Substitutions in a minibinder against an acyl-CoA thioesterase

The target was an acyl-CoA thioesterase from Actinomycetes, possibly one domain of the protein: MQRTEIPPAEFRHVYEFHLRFGDIDSQGHVNNVKFLGYLEDARLEMFHGDPVRKGEQPVRGMVISRHEIDYKAPLLPTVYPVRVETWVTEARAASFRLAYQVCDDDTVYATASSVLVAFDVEAGRLRRFTPEEREFIGRYLAPKE

The starting design was an 81-residue minibinder: GLDEQVEILREIAGLSPSEDILSVSAEPLPNGNARLTVRIRDRRTGRERTVHLEFPEFIAEIIVAMYEAWRRRNPGRRRYQ

Folding the sequences together gives this model.
Amino acid sequence: MQRTEIPPAEFRHVYEFHLRFGDIDSQGHVNNVKFLGYLEDARLEMFHGDPVRKGEQPVRGMVISRHEIDYKAPLLPTVYPVRVETWVTEARAASFRLAYQVCDDDTVYATASSVLVAFDVEAGRLRRFTPEEREFIGRYLAPKE
Amino acid sequence: GLDEQVEILREIAGLSPSEDILSVSAEPLPNGNARLTVRIRDRRTGRERTVHLEFPEFIAEIIVAMYEAWRRRNPGRRRYQ
């Protein structure tokens, strides 16, 4: 699976955070495992936190079927915020792909990609996204043409 | 129904219209997930390929069971040996 170019800012979700002392390992930089947590926090904000604050329904009932992460540069201790920028690169009736960039104004620390699949946990089955869910996902999908 | 769920599985595994599923199986992984293996045959060329997906173990088991139920309703389809 290949990453595409970064879309315009209006199609990217931005989750901003500050490093915690506990994020730094004995090598003096952020532990690679901590990056997975930042990506998860970004997804929770994108699909739950932001919608709830806007009075919208959160998007639930998805599972990750594949996840890739590529570490580009060590993330060193800093007092400045770090961001996870997240967008949709592909959307289908029952699945979509997220791309992520962990960065600040100067550096990209990691890039990642996830495939999310609509799943009805209560019924125990694969499902298609609702029109409302497809509209929400589409806010982060830049037009190809 | 079962036909729709198999169509969704085809989509997430990236099958083309000319491709058929030969088998679906899952094996557990140490991390609490399972590797879902989808074996695929292209009707036009006869070429076979395999796609691996990773899901939480209970989800992978549900998908395998769904496919096996679909196979029982559609016995004319070739099984992978």

The site comprised target strand residues V63 to R66, R92, V117, F119 and G124 to L126, with A93, A94, V121, R127 and R128 in loops. The binder's first helix lay along the stretch from R125 to R128 and reached R92 to A94. Its third strand ran beside target S65, and its second helix covered target V63, F119 and L126. All structures and effects on binding described here came from computation, not experiment. Each mutant was made from, and compared with, the working design, meaning the best one so far. Substitutions always refer to the binder.

Q5→I replaced a first-helix glutamine that rested against target R125. The mutant scored far below the starting design. It could not be placed reliably on the target, so the cause was uncertain, although a branched hydrocarbon may suit this charged neighbourhood poorly.

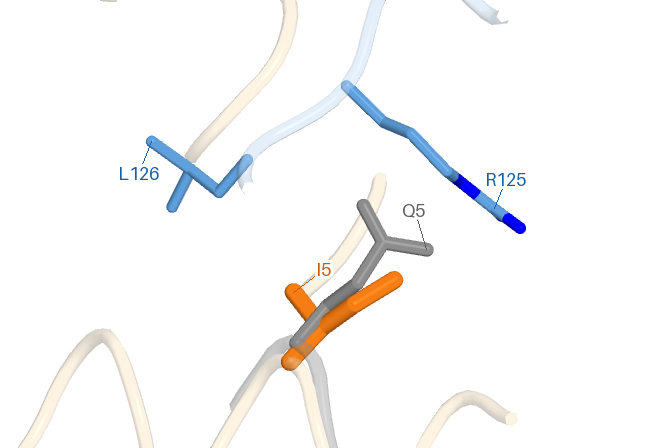
Q5→I beside target R125 and L126, with the old side chain in gray, the new one in orange and target residues in blue. The close-ups each come from a single predicted structure, whose polar contacts are dashed; the description keeps to bonds found in a majority of the models.

E11→V removed a first-helix glutamate that formed a salt bridge with target R128, lay against R92 and made hydrogen bonds involving the backbone at R92, A93 and A94. This was predicted to weaken binding. Valine only grazed R92, A94 and R128, and a new contact between binder I12 and target L126 apparently did not make up for the lost polar bonds.

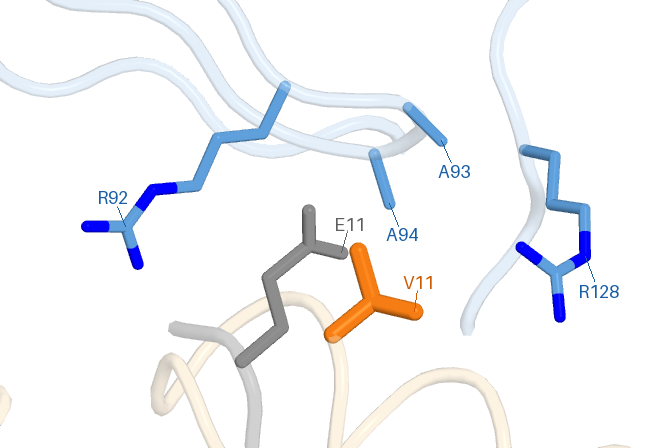
E11→V with target R92, A93, A94 and R128.

L53→M changed a third-strand leucine that scarcely reached target S65. The modelled interaction got stronger, and the mutant became the working design. Methionine settled against S65, probably because its unbranched side chain reaches farther. Elsewhere, binder I12 gained contact with target L126, while binder E11 lost its packing against R92.

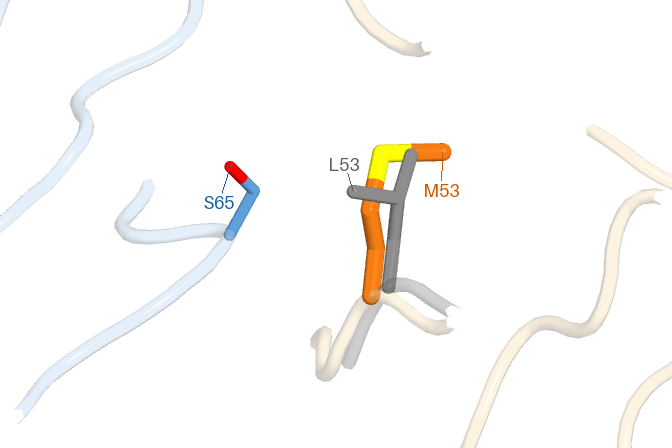
L53→M next to target S65.

E11→I + I63→A altered both helices. In the working design, E11 only brushed target R92 to A94 and R128, and binder I63 only brushed L126. The pair was predicted to bind much more weakly. I11 leaned on target A93, and A63 had no lasting contact. Losing the charge near R128 or the hydrophobic bulk near L126 could each have contributed.

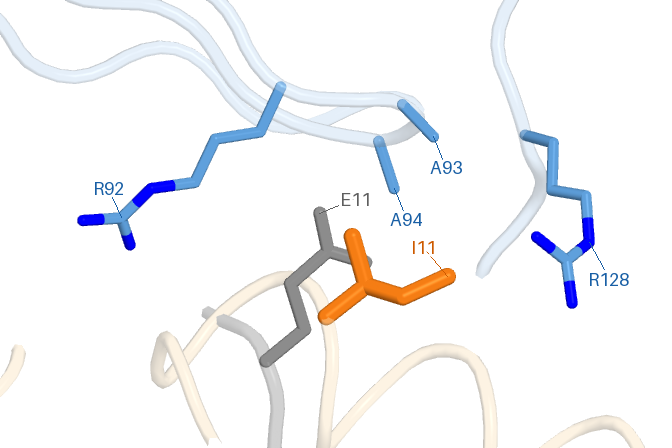
E11→I with target R92, A93, A94 and R128.

Q5→M + I12→L changed two first-helix residues. Q5 now lay against target R125 and L126 and hydrogen-bonded to the L126 backbone, while I12 contacted A94, V117 and L126. Predicted binding weakened sharply. M5 retained only R125, and L12 no longer reached A94. Methionine lacks glutamine's hydrogen-bonding amide, a plausible cause that this pair could not isolate.

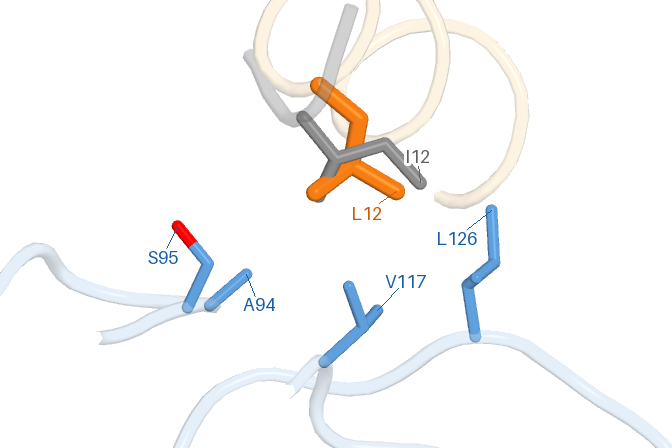
I12→L with target A94, S95, V117 and L126.

H52→M + M53→L replaced a third-strand histidine with no steady target contact and the methionine lying on target S65. The mutant scored below the working design. M52 stayed clear of the target, and L53 again hardly reached S65. This agreed with the earlier preference for methionine at 53, although position 52 may also have mattered.

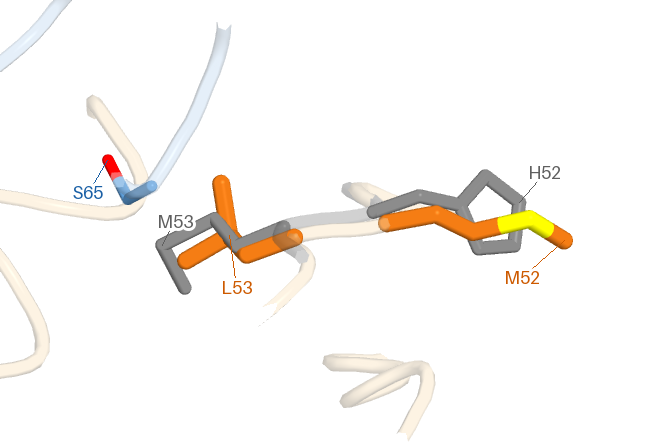
M53→L and H52→M near target S65.

F55→I exchanged the third-strand aromatic ring that covered target V63, S65 and V117. The modelled interaction got weaker. Isoleucine kept V63 and S65 but lost V117, while binder P56 gained contact with V63. The larger ring seemed necessary to span this mostly hydrophobic patch.

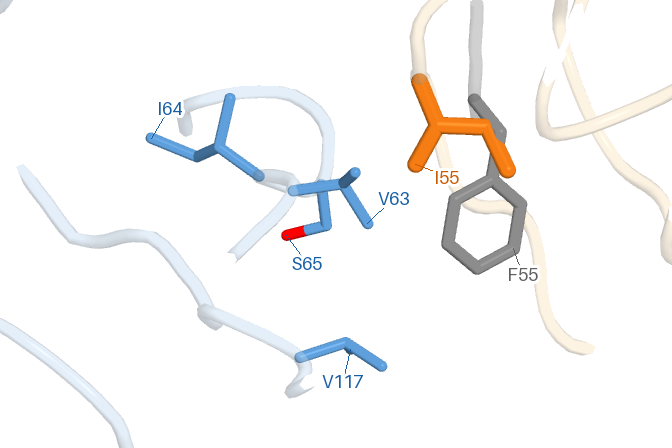
F55→I over target V63, I64, S65 and V117.

E7→L + I12→L replaced a first-helix glutamate at the fringe of target R128 and the isoleucine contacting A94, V117 and L126. Together they were predicted to weaken binding. Both leucines kept the contacts of their predecessors, but binder E54 lost its backbone hydrogen bond to target S65, and F55 lost V63. A small shift of the binder may have loosened the strand pairing.

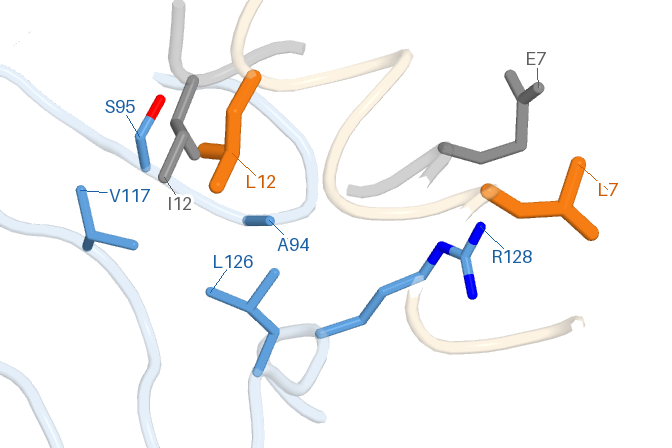
I12→L and E7→L with target A94, V117, L126 and R128.

I8→W enlarged a first-helix residue nestled against target L126, R127 and R128. This mutant scored far below the working design, and no dependable bound arrangement emerged. Tryptophan was probably too bulky for the space that isoleucine filled.

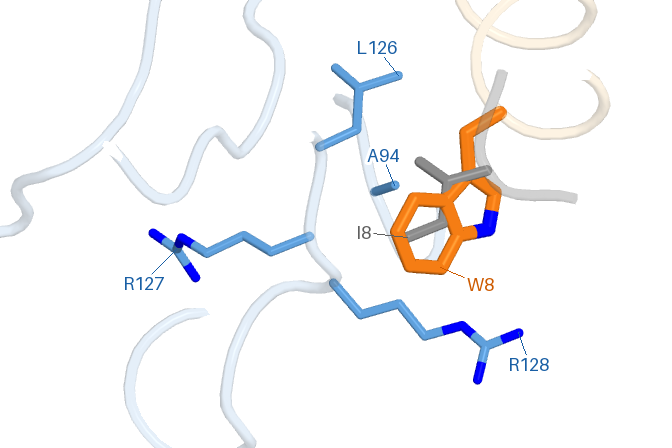
I8→W with target A94, L126, R127 and R128.

Q5→T + E7→K replaced the glutamine bonded to the backbone of target L126 and the glutamate near R128. The pair was predicted to weaken binding greatly. The binder's placement was too uncertain to assign contacts. Threonine may be too short to make the hydrogen bond, and lysine may be repelled by the target's arginines.

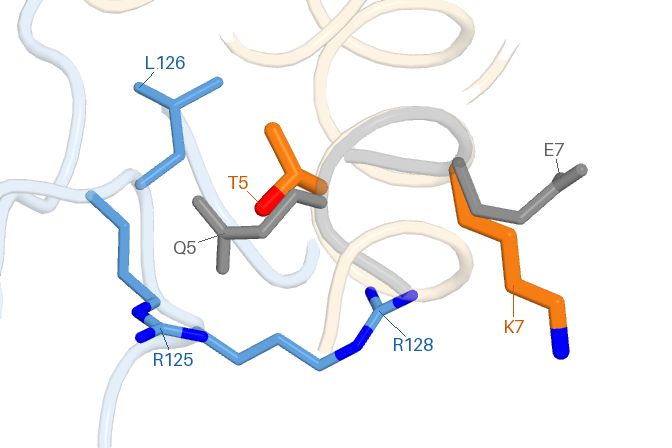
Q5→T and E7→K with target R125, L126 and R128.

I62→L changed a second-helix residue that sat on target F119 and G124. Predicted binding was about the same, and the working design was retained. Leucine touched the same residues, suggesting that either aliphatic shape fits there.

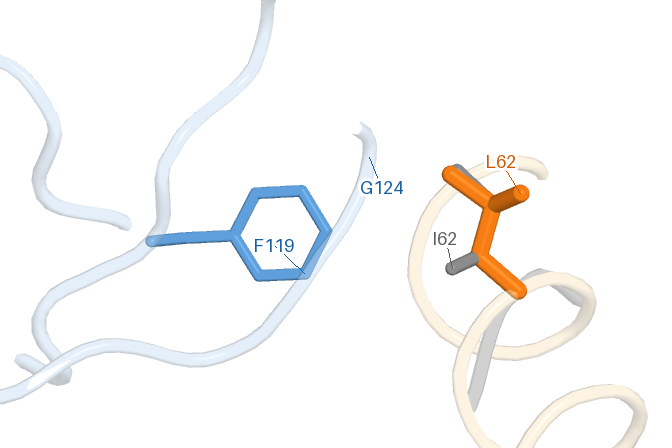
I62→L against target F119 and G124.

E7→Y + I12→L again altered the glutamate near target R128 and the isoleucine touching A94, V117 and L126. The mutant was predicted to bind more weakly. Y7 made no stable contact, and L12 kept V117 and L126 but lost A94. Every mutant containing L12 had scored lower, but each carried another substitution, so leucine could not be singled out.

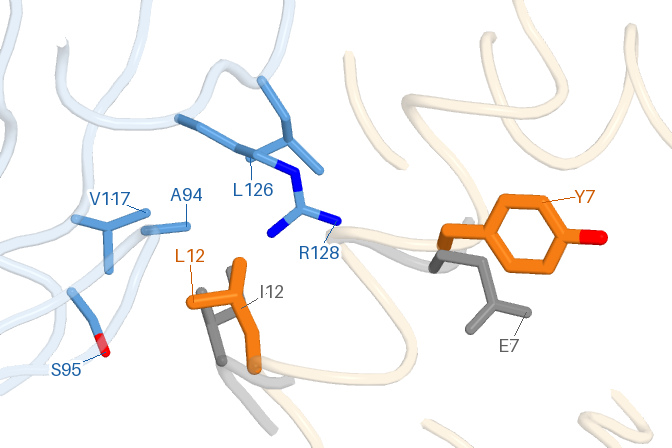
I12→L and E7→Y with target A94, V117, L126 and R128.

E4→Y replaced a first-helix glutamate that formed a salt bridge with target R128. The modelled interaction got weaker. Tyrosine hydrogen-bonded to the same arginine, but a neutral hydroxyl was presumably a poorer partner than a carboxylate.

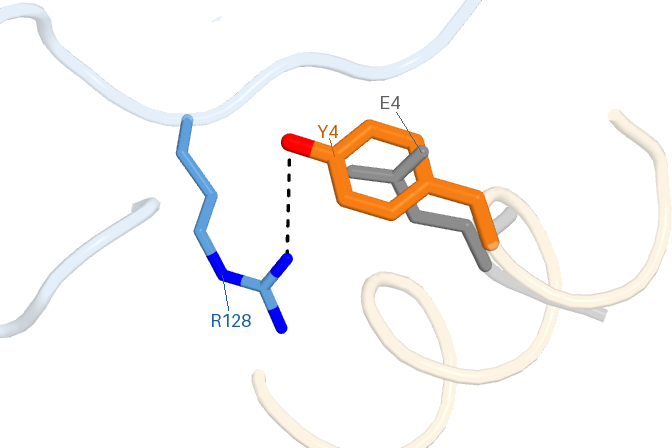
E4→Y beside target R128.

I12→V + A65→G shortened the isoleucine contacting target A94, V117 and L126, along with a second-helix alanine that had no steady target contact. The pair was predicted to strengthen binding and was carried forward, with M53, as the working design. V12 touched only V117, and binder G65 remained off the interface. These contacts did not explain the gain, and neither substitution was tried alone.

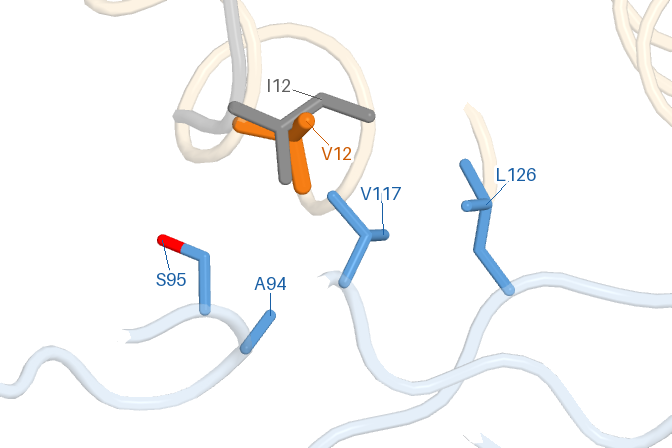
I12→V with target A94, S95, V117 and L126.

E7→D + E54→L changed the glutamate bordering target R128 and the third-strand glutamate whose backbone paired with S65. The mutant scored below the new working design. D7 still skimmed R128, and L54 kept the backbone hydrogen bond, which needs no particular side chain. The contacts left the decline unexplained.

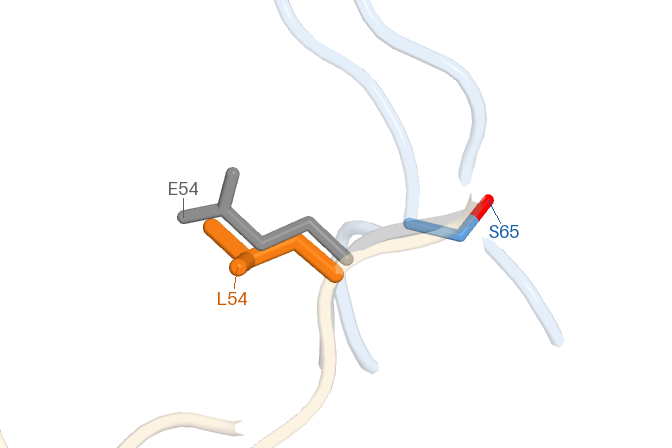
E54→L alongside target S65.

F58→R replaced a second-helix phenylalanine in marginal contact with target V121. Predicted binding was essentially unchanged, and the substitution was not kept. Arginine found no steady partner, so the ring had probably contributed little.

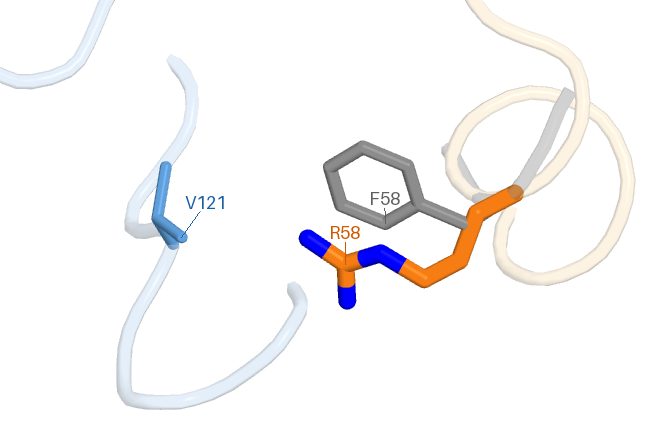
F58→R near target V121.

Y67→F + Y80→S changed tyrosines in the second helix and the terminal loop, neither in lasting contact with the target. The mutant scored about level with the working design, which stayed in place. Both new residues also remained off the interface, which probably accounted for the tie.

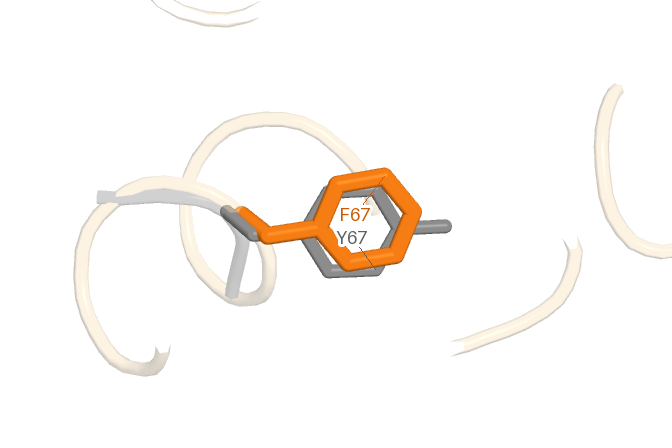
Y67→F, with no target residue close enough to be drawn.

E68→N neutralized a second-helix glutamate that had no stable target partner. The modelled interaction stayed much the same, and the substitution was dropped. Asparagine made no steady contact either, suggesting that this charge lay too far away to matter.

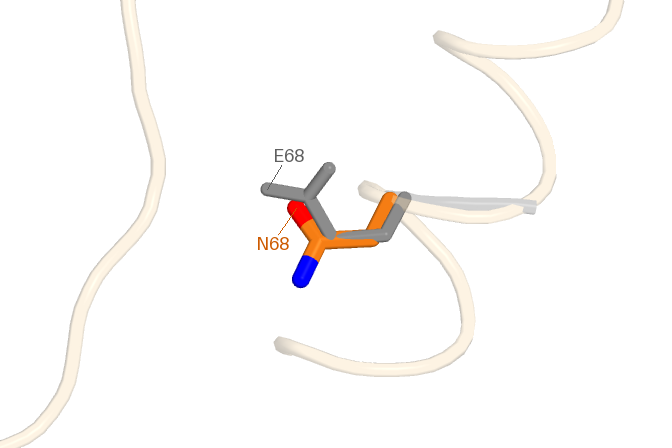
E68→N, with no target residue near enough to be shown.

The best design overall carried I12→V + L53→M + A65→G. It scored far above the starting design, and its interface was predicted with confidence. Its sequence was: GLDEQVEILREVAGLSPSEDILSVSAEPLPNGNARLTVRIRDRRTGRERTVHMEFPEFIAEIIVGMYEAWRRRNPGRRRYQ

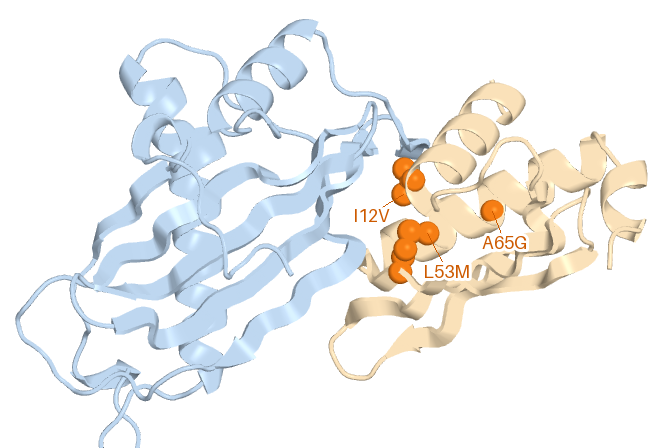
The final complex, with the target in pale blue, the binder in pale orange and the side chains that differ from the start as orange spheres.

For this target, the predictions favored a first helix that meets the arginine-rich stretch with polar groups and compact hydrophobic residues. In the final model, binder E4 and E11 formed salt bridges with target R128, Q5 hydrogen-bonded to the backbone of L126, I8 fitted against L126 to R128, and L9 also touched L126. Binder V12 contacted V117, though its benefit was seen only together with G65.

On the third strand, the predictions favored methionine at 53 against target S65 and phenylalanine at 55 across V63, S65 and V117, with the backbone of E54 paired to S65. Binder P56 and I59 added contact with target V63, and I59 and I62 covered F119, with leucine serving about equally at 62. The substitutions tried at binder positions 58, 67, 68 and 80 made little difference. The predictions argued against replacing Q5, removing the charge at 4 or 11, putting a bulky ring at 8, or losing the ring at 55. Leucine at 12 and changes at 7 also accompanied weaker predicted binding, but were tested only in combination.